Changes to a minibinder designed against TsaE

The target was the tRNA threonylcarbamoyladenosine biosynthesis protein TsaE, from the Bacteroidota/Chlorobiota group: MSGKVLNILNNKLVTNSEDETTQLGAEFSQIFLKAGNVVALYGDLGSGKTRFVKGICKGLGFLENVTSPSFTIVNEYATKSVKIFHFDFYRVSSASEIVDIGFDDYIYDEGICVIEWADRVRDLLPPGRYDIYFRLGDSDTCREIEITKINCDSI

The starting design was a 94-residue minibinder: MSELEALREARDILREALEKGEDPPVRAIYDPDDPSRVVLAVVESDDEPLVVVAVDEDIRRALSSAEPYGEIDEDVLRLLIAALERAIAELEAQ

Predicted structure:
Amino acid sequence: MSGKVLNILNNKLVTNSEDETTQLGAEFSQIFLKAGNVVALYGDLGSGKTRFVKGICKGLGFLENVTSPSFTIVNEYATKSVKIFHFDFYRVSSASEIVDIGFDDYIYDEGICVIEWADRVRDLLPPGRYDIYFRLGDSDTCREIEITKINCDSI
Amino acid sequence: MSELEALREARDILREALEKGEDPPVRAIYDPDDPSRVVLAVVESDDEPLVVVAVDEDIRRALSSAEPYGEIDEDVLRLLIAALERAIAELEAQ
């Protein structure tokens, strides 16, 4: 098969290994992400969020180790073309913590924000973004991933 | 937009670029573990991804040739159009 349409948005995508989840993240970032974009990730522990973020970073040219900043809340990765701000709000218990790190400043920067546990900051997310839902599949290595582009229709 | 509609639009966009001798709105997507290896081509409409084409070895080699800036010559453009036409035909037969 020399060519086919790959429909990444608005479909249930299935991965069967961590490497497949990483690859999907790399394809997603190369195809869709541009400076200033925001990616909100939702899903339980072990559902593939951090593996997907590693993929996003790889696709944007960051080849170093990527781990979730659960204690530091935000890590910054620099590539030749763009900054990536990787958030993990798993341990956040109050809005003041989000304000203290200057979350709005990151959202309005020209970097790309990738946010794990984004439900903790849902009211602060910009209307134009990508929402990505992660679920465990039928086997230990199977993950279900759904990527939706939320359009900023004004207002 | 249905998959078939997107494929037809992408084909028409590339055909028009070929007829006019213009740079087509196509981007190469690289294997993140091997940046010299193209794995996908993205056809765009209004600066947004419309269709993603998985490339075979012939298209991959042509897209990864000595041109460092991702220029697409007419031979590669014709191969991409042919790939879209095959995908359209497969869906129409379904």

The site comprised the target's N-terminal stretch from Met1 to Ile8, the helical residues Gln23, Ala26, Glu27, Gln30, Ile31, Phe32 and Lys58, the loop residue Lys34 and the strand residue Lys149. The binder met it with three strands, nearby loops, and its first and third helices. Every structure and outcome here came from computational prediction, and none from experiment. Each variant was compared with the baseline, the best design up to that point.

1. As a result of p.Val42Gly, much predicted affinity toward the target was lost. Val42, on the binder's second strand, had only grazed target Ile31, yet the variant could not be placed on the target with confidence. Valine favors strands, whereas glycine has no side chain and loosens the backbone, so the cost may have lain as much in the binder's sheet as in the contact.

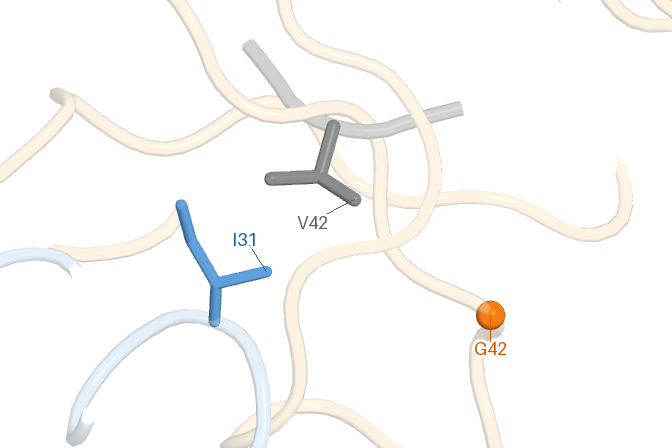
The p.Val42Gly change superposed on the baseline near target Ile31, with the old side chain gray, the new residue orange and target residues blue. The close-ups each come from a single predicted structure, whose polar contacts are dashed; only those that persist from model to model count as bonds in the text.

2. The variant with p.Val52Leu and p.Ala54Leu was predicted to bind the target far worse. On the binder's third strand, Val52 had rested against target Leu6 and Ile31, while Ala54 had lightly brushed Ser2, Gly3 and Lys4. No reliable binding mode remained. Larger side chains may have held the strand away from the target's N-terminal stretch, though neither change was tested alone.

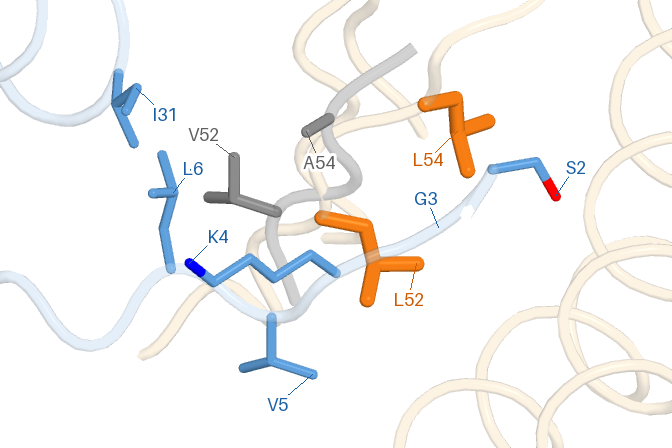
The p.Val52Leu and p.Ala54Leu changes with target Ser2 through Leu6 and Ile31.

3. With p.Ile29Leu and p.Val51Ser, modelled engagement with the target faded sharply. Binder Ile29, on the first strand, had lain against target Gln30 and Ile31, and binder Val51, on the third, against target Val5. The variant's position was uncertain. Both changes removed a β-branched side chain suited to a strand, and serine also put a polar group at a hydrophobic contact. Either could have been responsible.

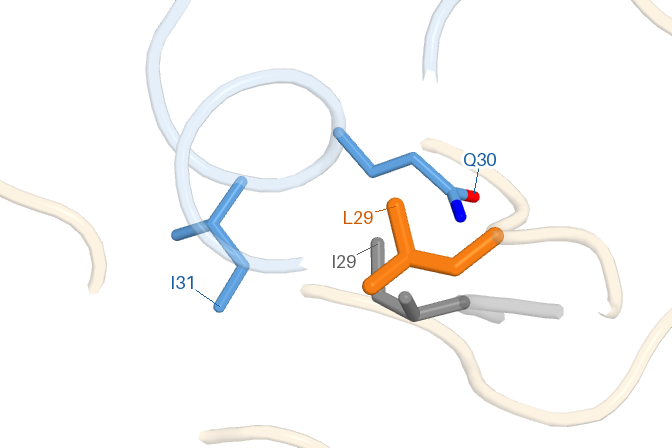
The p.Ile29Leu change beside target Gln30 and Ile31.

4. When the binder carried p.Glu48Gln and p.Pro49Gln, its expected affinity fell steeply. At the start of its third strand, Glu48 had formed a salt bridge with target Lys149, and Pro49 had nestled against target Ile31 and Phe32. The pair gave up both a negative charge and a rigid, nonpolar ring, which plausibly explained why no dependable complex emerged. Their separate costs could not be distinguished.

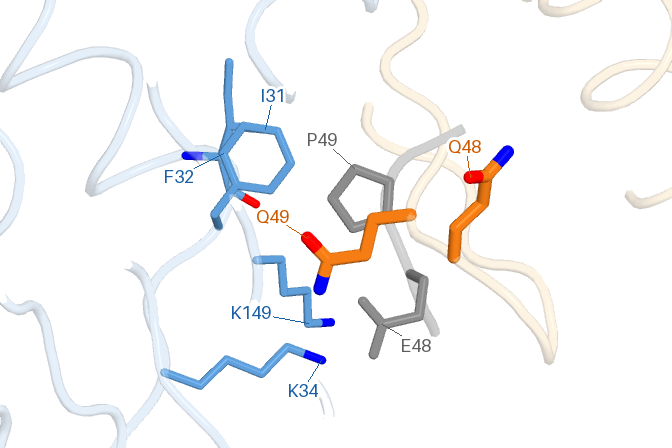
The p.Glu48Gln and p.Pro49Gln changes with target Ile31, Phe32, Lys34 and Lys149.

5. As a result of p.Arg27Thr, predicted affinity was lost. From the binder's first strand, Arg27 had hydrogen-bonded to the backbone of target Gln30 and Ile31. Arginine's long side chain ends in several hydrogen-bond donors, well suited to the exposed carbonyls near a helix end. Threonine was probably too short to substitute, and the variant had no well-defined placement.

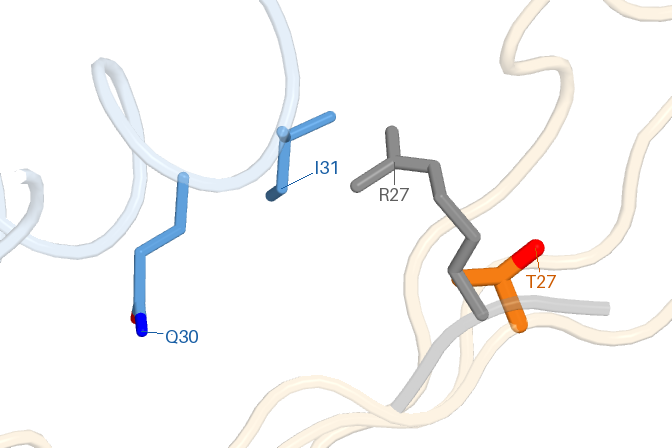
The p.Arg27Thr change beside target Gln30 and Ile31.

6. The p.Pro49Trp variant was computed to bind much worse. Binder Pro49 had contacted target Ile31 and Phe32, and with tryptophan there the complex could not be modelled convincingly. Offering a hydrophobic patch more nonpolar surface was evidently insufficient. Proline's compact shape, or its restraint on the backbone, probably mattered, which would also fit the paired glutamine variant.

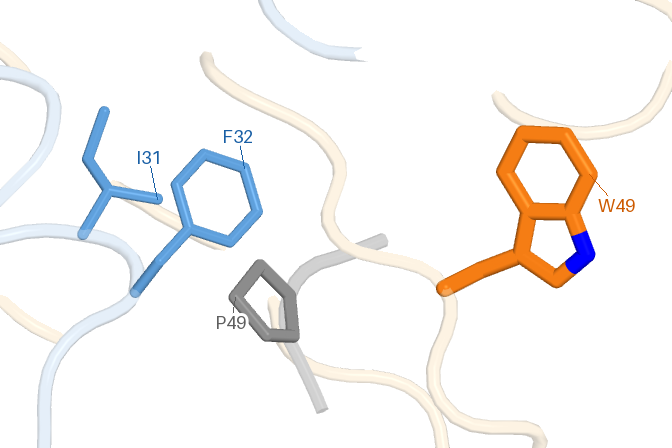
The p.Pro49Trp change superposed on the baseline near target Ile31 and Phe32.

7. With p.Arg27Phe and p.Arg86His, predicted engagement faded. Binder Arg27 had bonded to the backbone of target Gln30 and Ile31, and Arg86, on the binder's third helix, to target Ser2. The new arrangement was unresolved. Phenylalanine has no side-chain donor, and histidine is shorter than arginine and mostly neutral. Since replacing Arg27 had already been costly alone, this said little about Arg86.

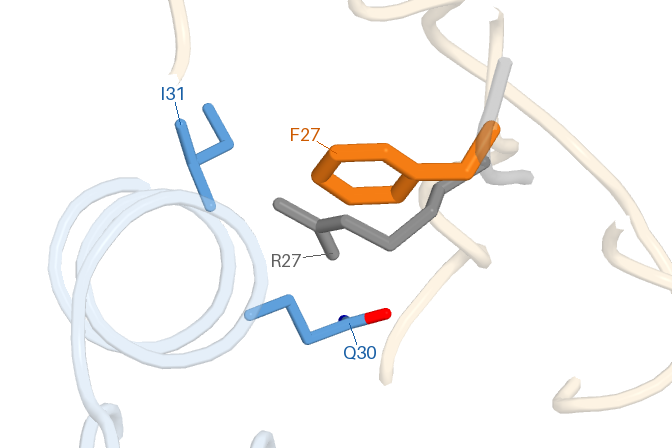
The p.Arg27Phe change beside target Gln30 and Ile31.

8. When the binder carried p.Ile29Val, its predicted affinity rose. Binder Val29 kept the contact with target Gln30 but gave up the one with Ile31. Elsewhere, binder Glu48 gained a salt bridge to target Lys34, and binder Ala54 both packed against target Leu6 and formed a main-chain hydrogen bond with Lys4. Trimming one carbon while keeping the β-branch, which the earlier leucine lacked, may have let the whole sheet settle closer. This variant became the baseline.

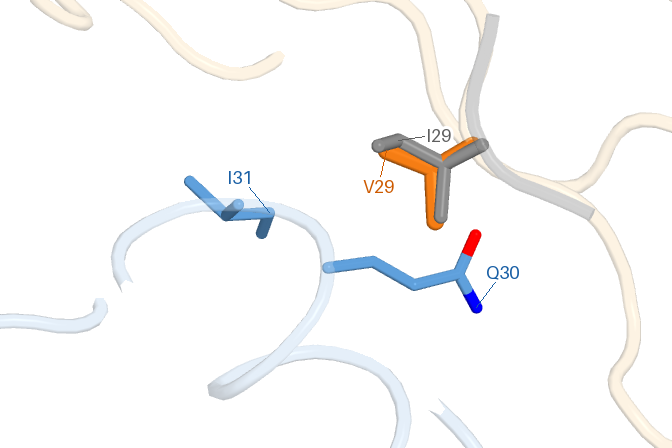
The p.Ile29Val change beside target Gln30 and Ile31.

9. As a result of p.Arg27Tyr, a great deal of modelled affinity was lost. Binder Arg27 had still been bonded to the backbone of target Gln30 and Ile31, and the tyrosine variant found no trustworthy position. A single hydroxyl on a stiff ring is a poor stand-in for a flexible, charged group with several donors. Together with threonine and phenylalanine, this suggested that the site needed arginine's reach and bonding geometry.

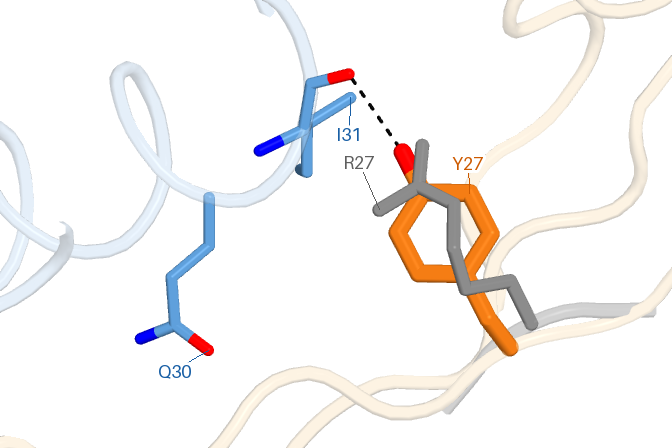
The p.Arg27Tyr change beside target Gln30 and Ile31.

10. The p.Glu48Leu variant was expected to bind far worse. In this baseline, binder Glu48 had paired with both Lys34 and Lys149 of the target. Leucine could form neither salt bridge, and confidence in the complex collapsed. This isolated change pointed to a need for negative charge here, consistent with the earlier variant containing neutral Gln48.

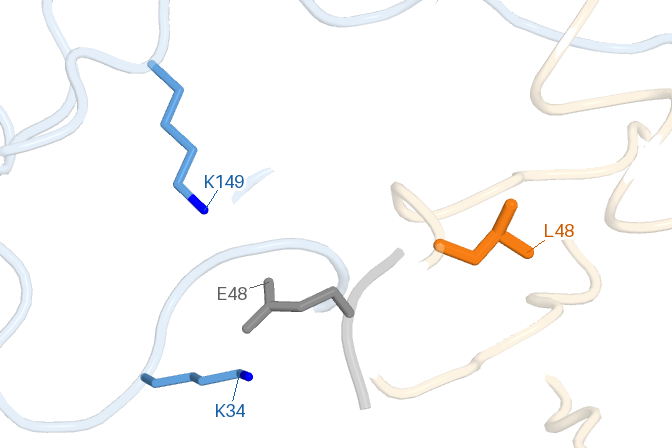
The p.Glu48Leu change superposed on the baseline near target Lys34 and Lys149.

11. With p.Asp31Asn and p.Ala41Leu, predicted engagement intensified greatly. Binder residue 31, in a loop, only skimmed target Gln23 before and after, and residue 41, on the second strand, made no persistent target contact in either form. Binder Val29 gained packing against target Glu27, but the contacts hardly explained so large an improvement. Removing a negative charge may have eased the approach to Glu27, or leucine may have firmed up the binder's fold; neither could be credited alone. Both changes joined Val29 in the new baseline.

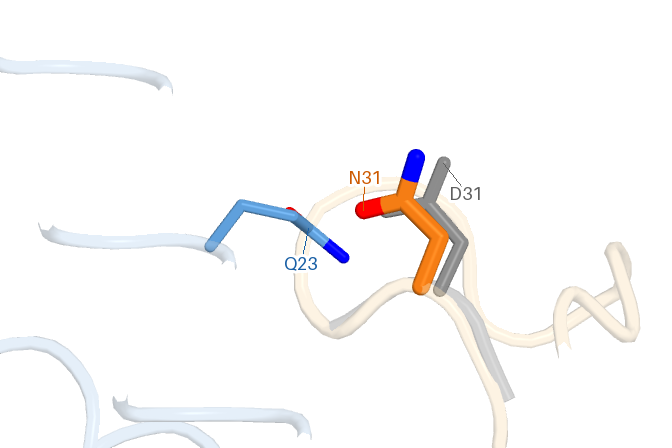
The p.Asp31Asn change beside target Gln23.

12. When the binder carried p.Val42Ala, its computed affinity dropped heavily. Binder Val42 was by now packed properly against target Ile31, and the alanine variant had no credible docking position. Like glycine, alanine would leave that space underfilled and give the strand less support, so a single methyl group seemed too little.

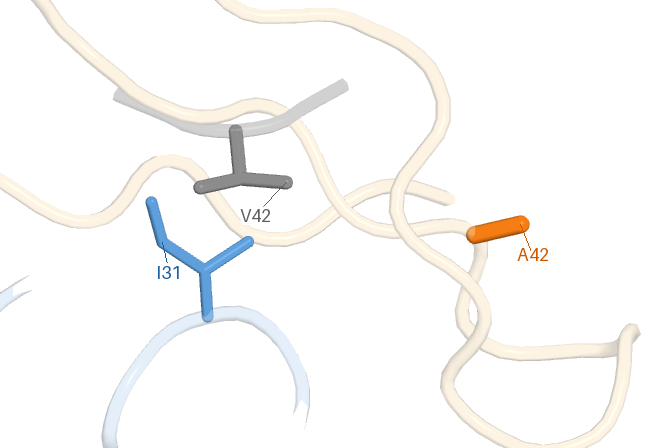
The p.Val42Ala change superposed on the baseline near target Ile31.

13. As a result of p.Leu7Tyr and p.Leu79Ile, predicted affinity was neither appreciably gained nor lost. On the binder's first helix, Tyr7 kept leucine's packing against target Val5 and added a hydrogen bond to Asn7. On the third helix, Ile79 pressed against target Ser2, which leucine had scarcely reached, and binder Glu3 also gained packing against target Asn7. These positions tolerated the pair, but extra contacts did not amount to a better design, and the baseline was kept.

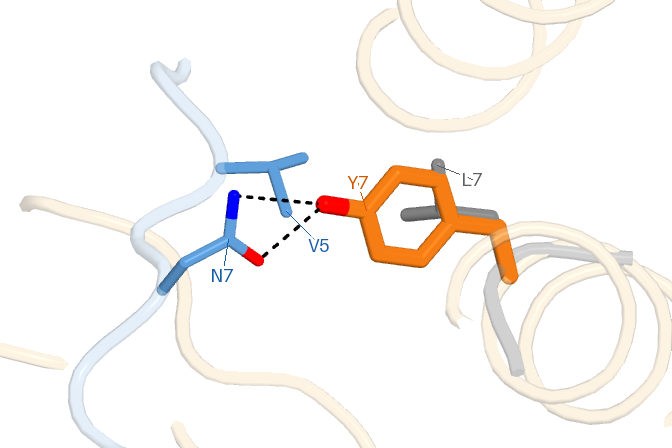
The p.Leu7Tyr change beside target Val5 and Asn7.

14. The variant with p.Asp58Glu and p.Ala87Leu was predicted to bind much worse. On the binder's second helix, Asp58 had faintly touched target Met1 and Ser2, while Glu58 made no lasting contact. On the third helix, Ala87 had sat snugly against target Val5, while Leu87 merely grazed Gly3 and Val5. Binder Leu40 gained packing on target Leu6, but binder Glu3 lost its hydrogen bond to target Asn7. The bulkier leucine may have displaced the target's N-terminal stretch, although the glutamate could also have contributed.

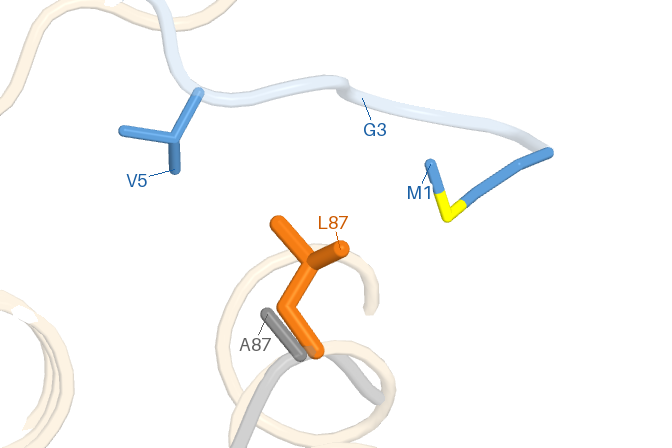
The p.Ala87Leu change with target Met1, Gly3 and Val5, the old binder superposed on the new pose.

15. With p.Val42Leu and p.Ala82Asn, expected engagement faded severely. Binder Val42 had packed against target Ile31, whereas Ala82, on the third helix, had no regular target contact. The variant could not be positioned reliably. Leucine is larger than valine and lacks its β-branch, so with the glycine and alanine results this suggested a close fit to valine's shape. Asparagine is a poor helix former, however, and may have done harm of its own.

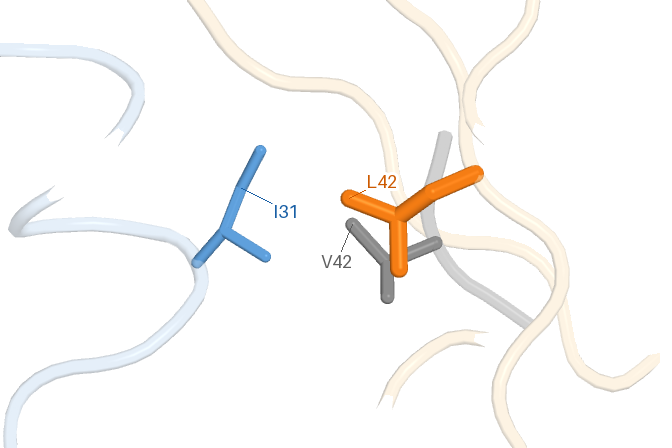
The p.Val42Leu change beside target Ile31.

The best design overall was variant 11, carrying p.Ile29Val, p.Asp31Asn and p.Ala41Leu. It had a confidently modelled interface and was predicted to bind far better than the starting design: MSELEALREARDILREALEKGEDPPVRAVYNPDDPSRVVLLVVESDDEPLVVVAVDEDIRRALSSAEPYGEIDEDVLRLLIAALERAIAELEAQ

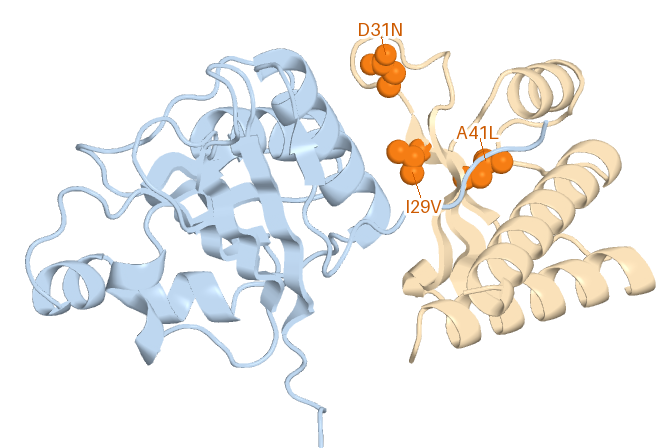
The final complex, with the target pale blue, the binder pale orange and the side chains that differed from the start as orange spheres.

Against this target, the predictions favored a close-fitting sheet held by a few polar anchors. The binder's third strand paired with the target's N-terminal backbone, Val52 with Leu6 and Ala54 with Lys4. Binder Val42, Pro49 and Val52 covered target Ile31, while binder Leu7, Val51 and Ala87 met target Val5. The clearest preferences, each supported by single changes, were arginine at binder position 27 for the Gln30 and Ile31 backbone, an acidic side chain at 48 for the nearby lysines (Lys34 in the final model), valine at 29 and 42, and proline at 49. Asn31 and Leu41 were favored as a pair, despite little direct contact. The binder's Asp33 salt bridge to target Lys58, and its Tyr30 and Asp47 bonds to target Gln30 and Lys34, were present at both start and finish but went untested.

The predictions argued against replacing Arg27, removing the charge at 48, shrinking Val42 or putting a large aromatic at 49. More tentatively, since the evidence came from paired changes, they disfavored leucine at binder positions 29, 42, 52, 54 and 87, and serine at 51. Compact side chains that let the two backbones approach generally fared better than added bulk.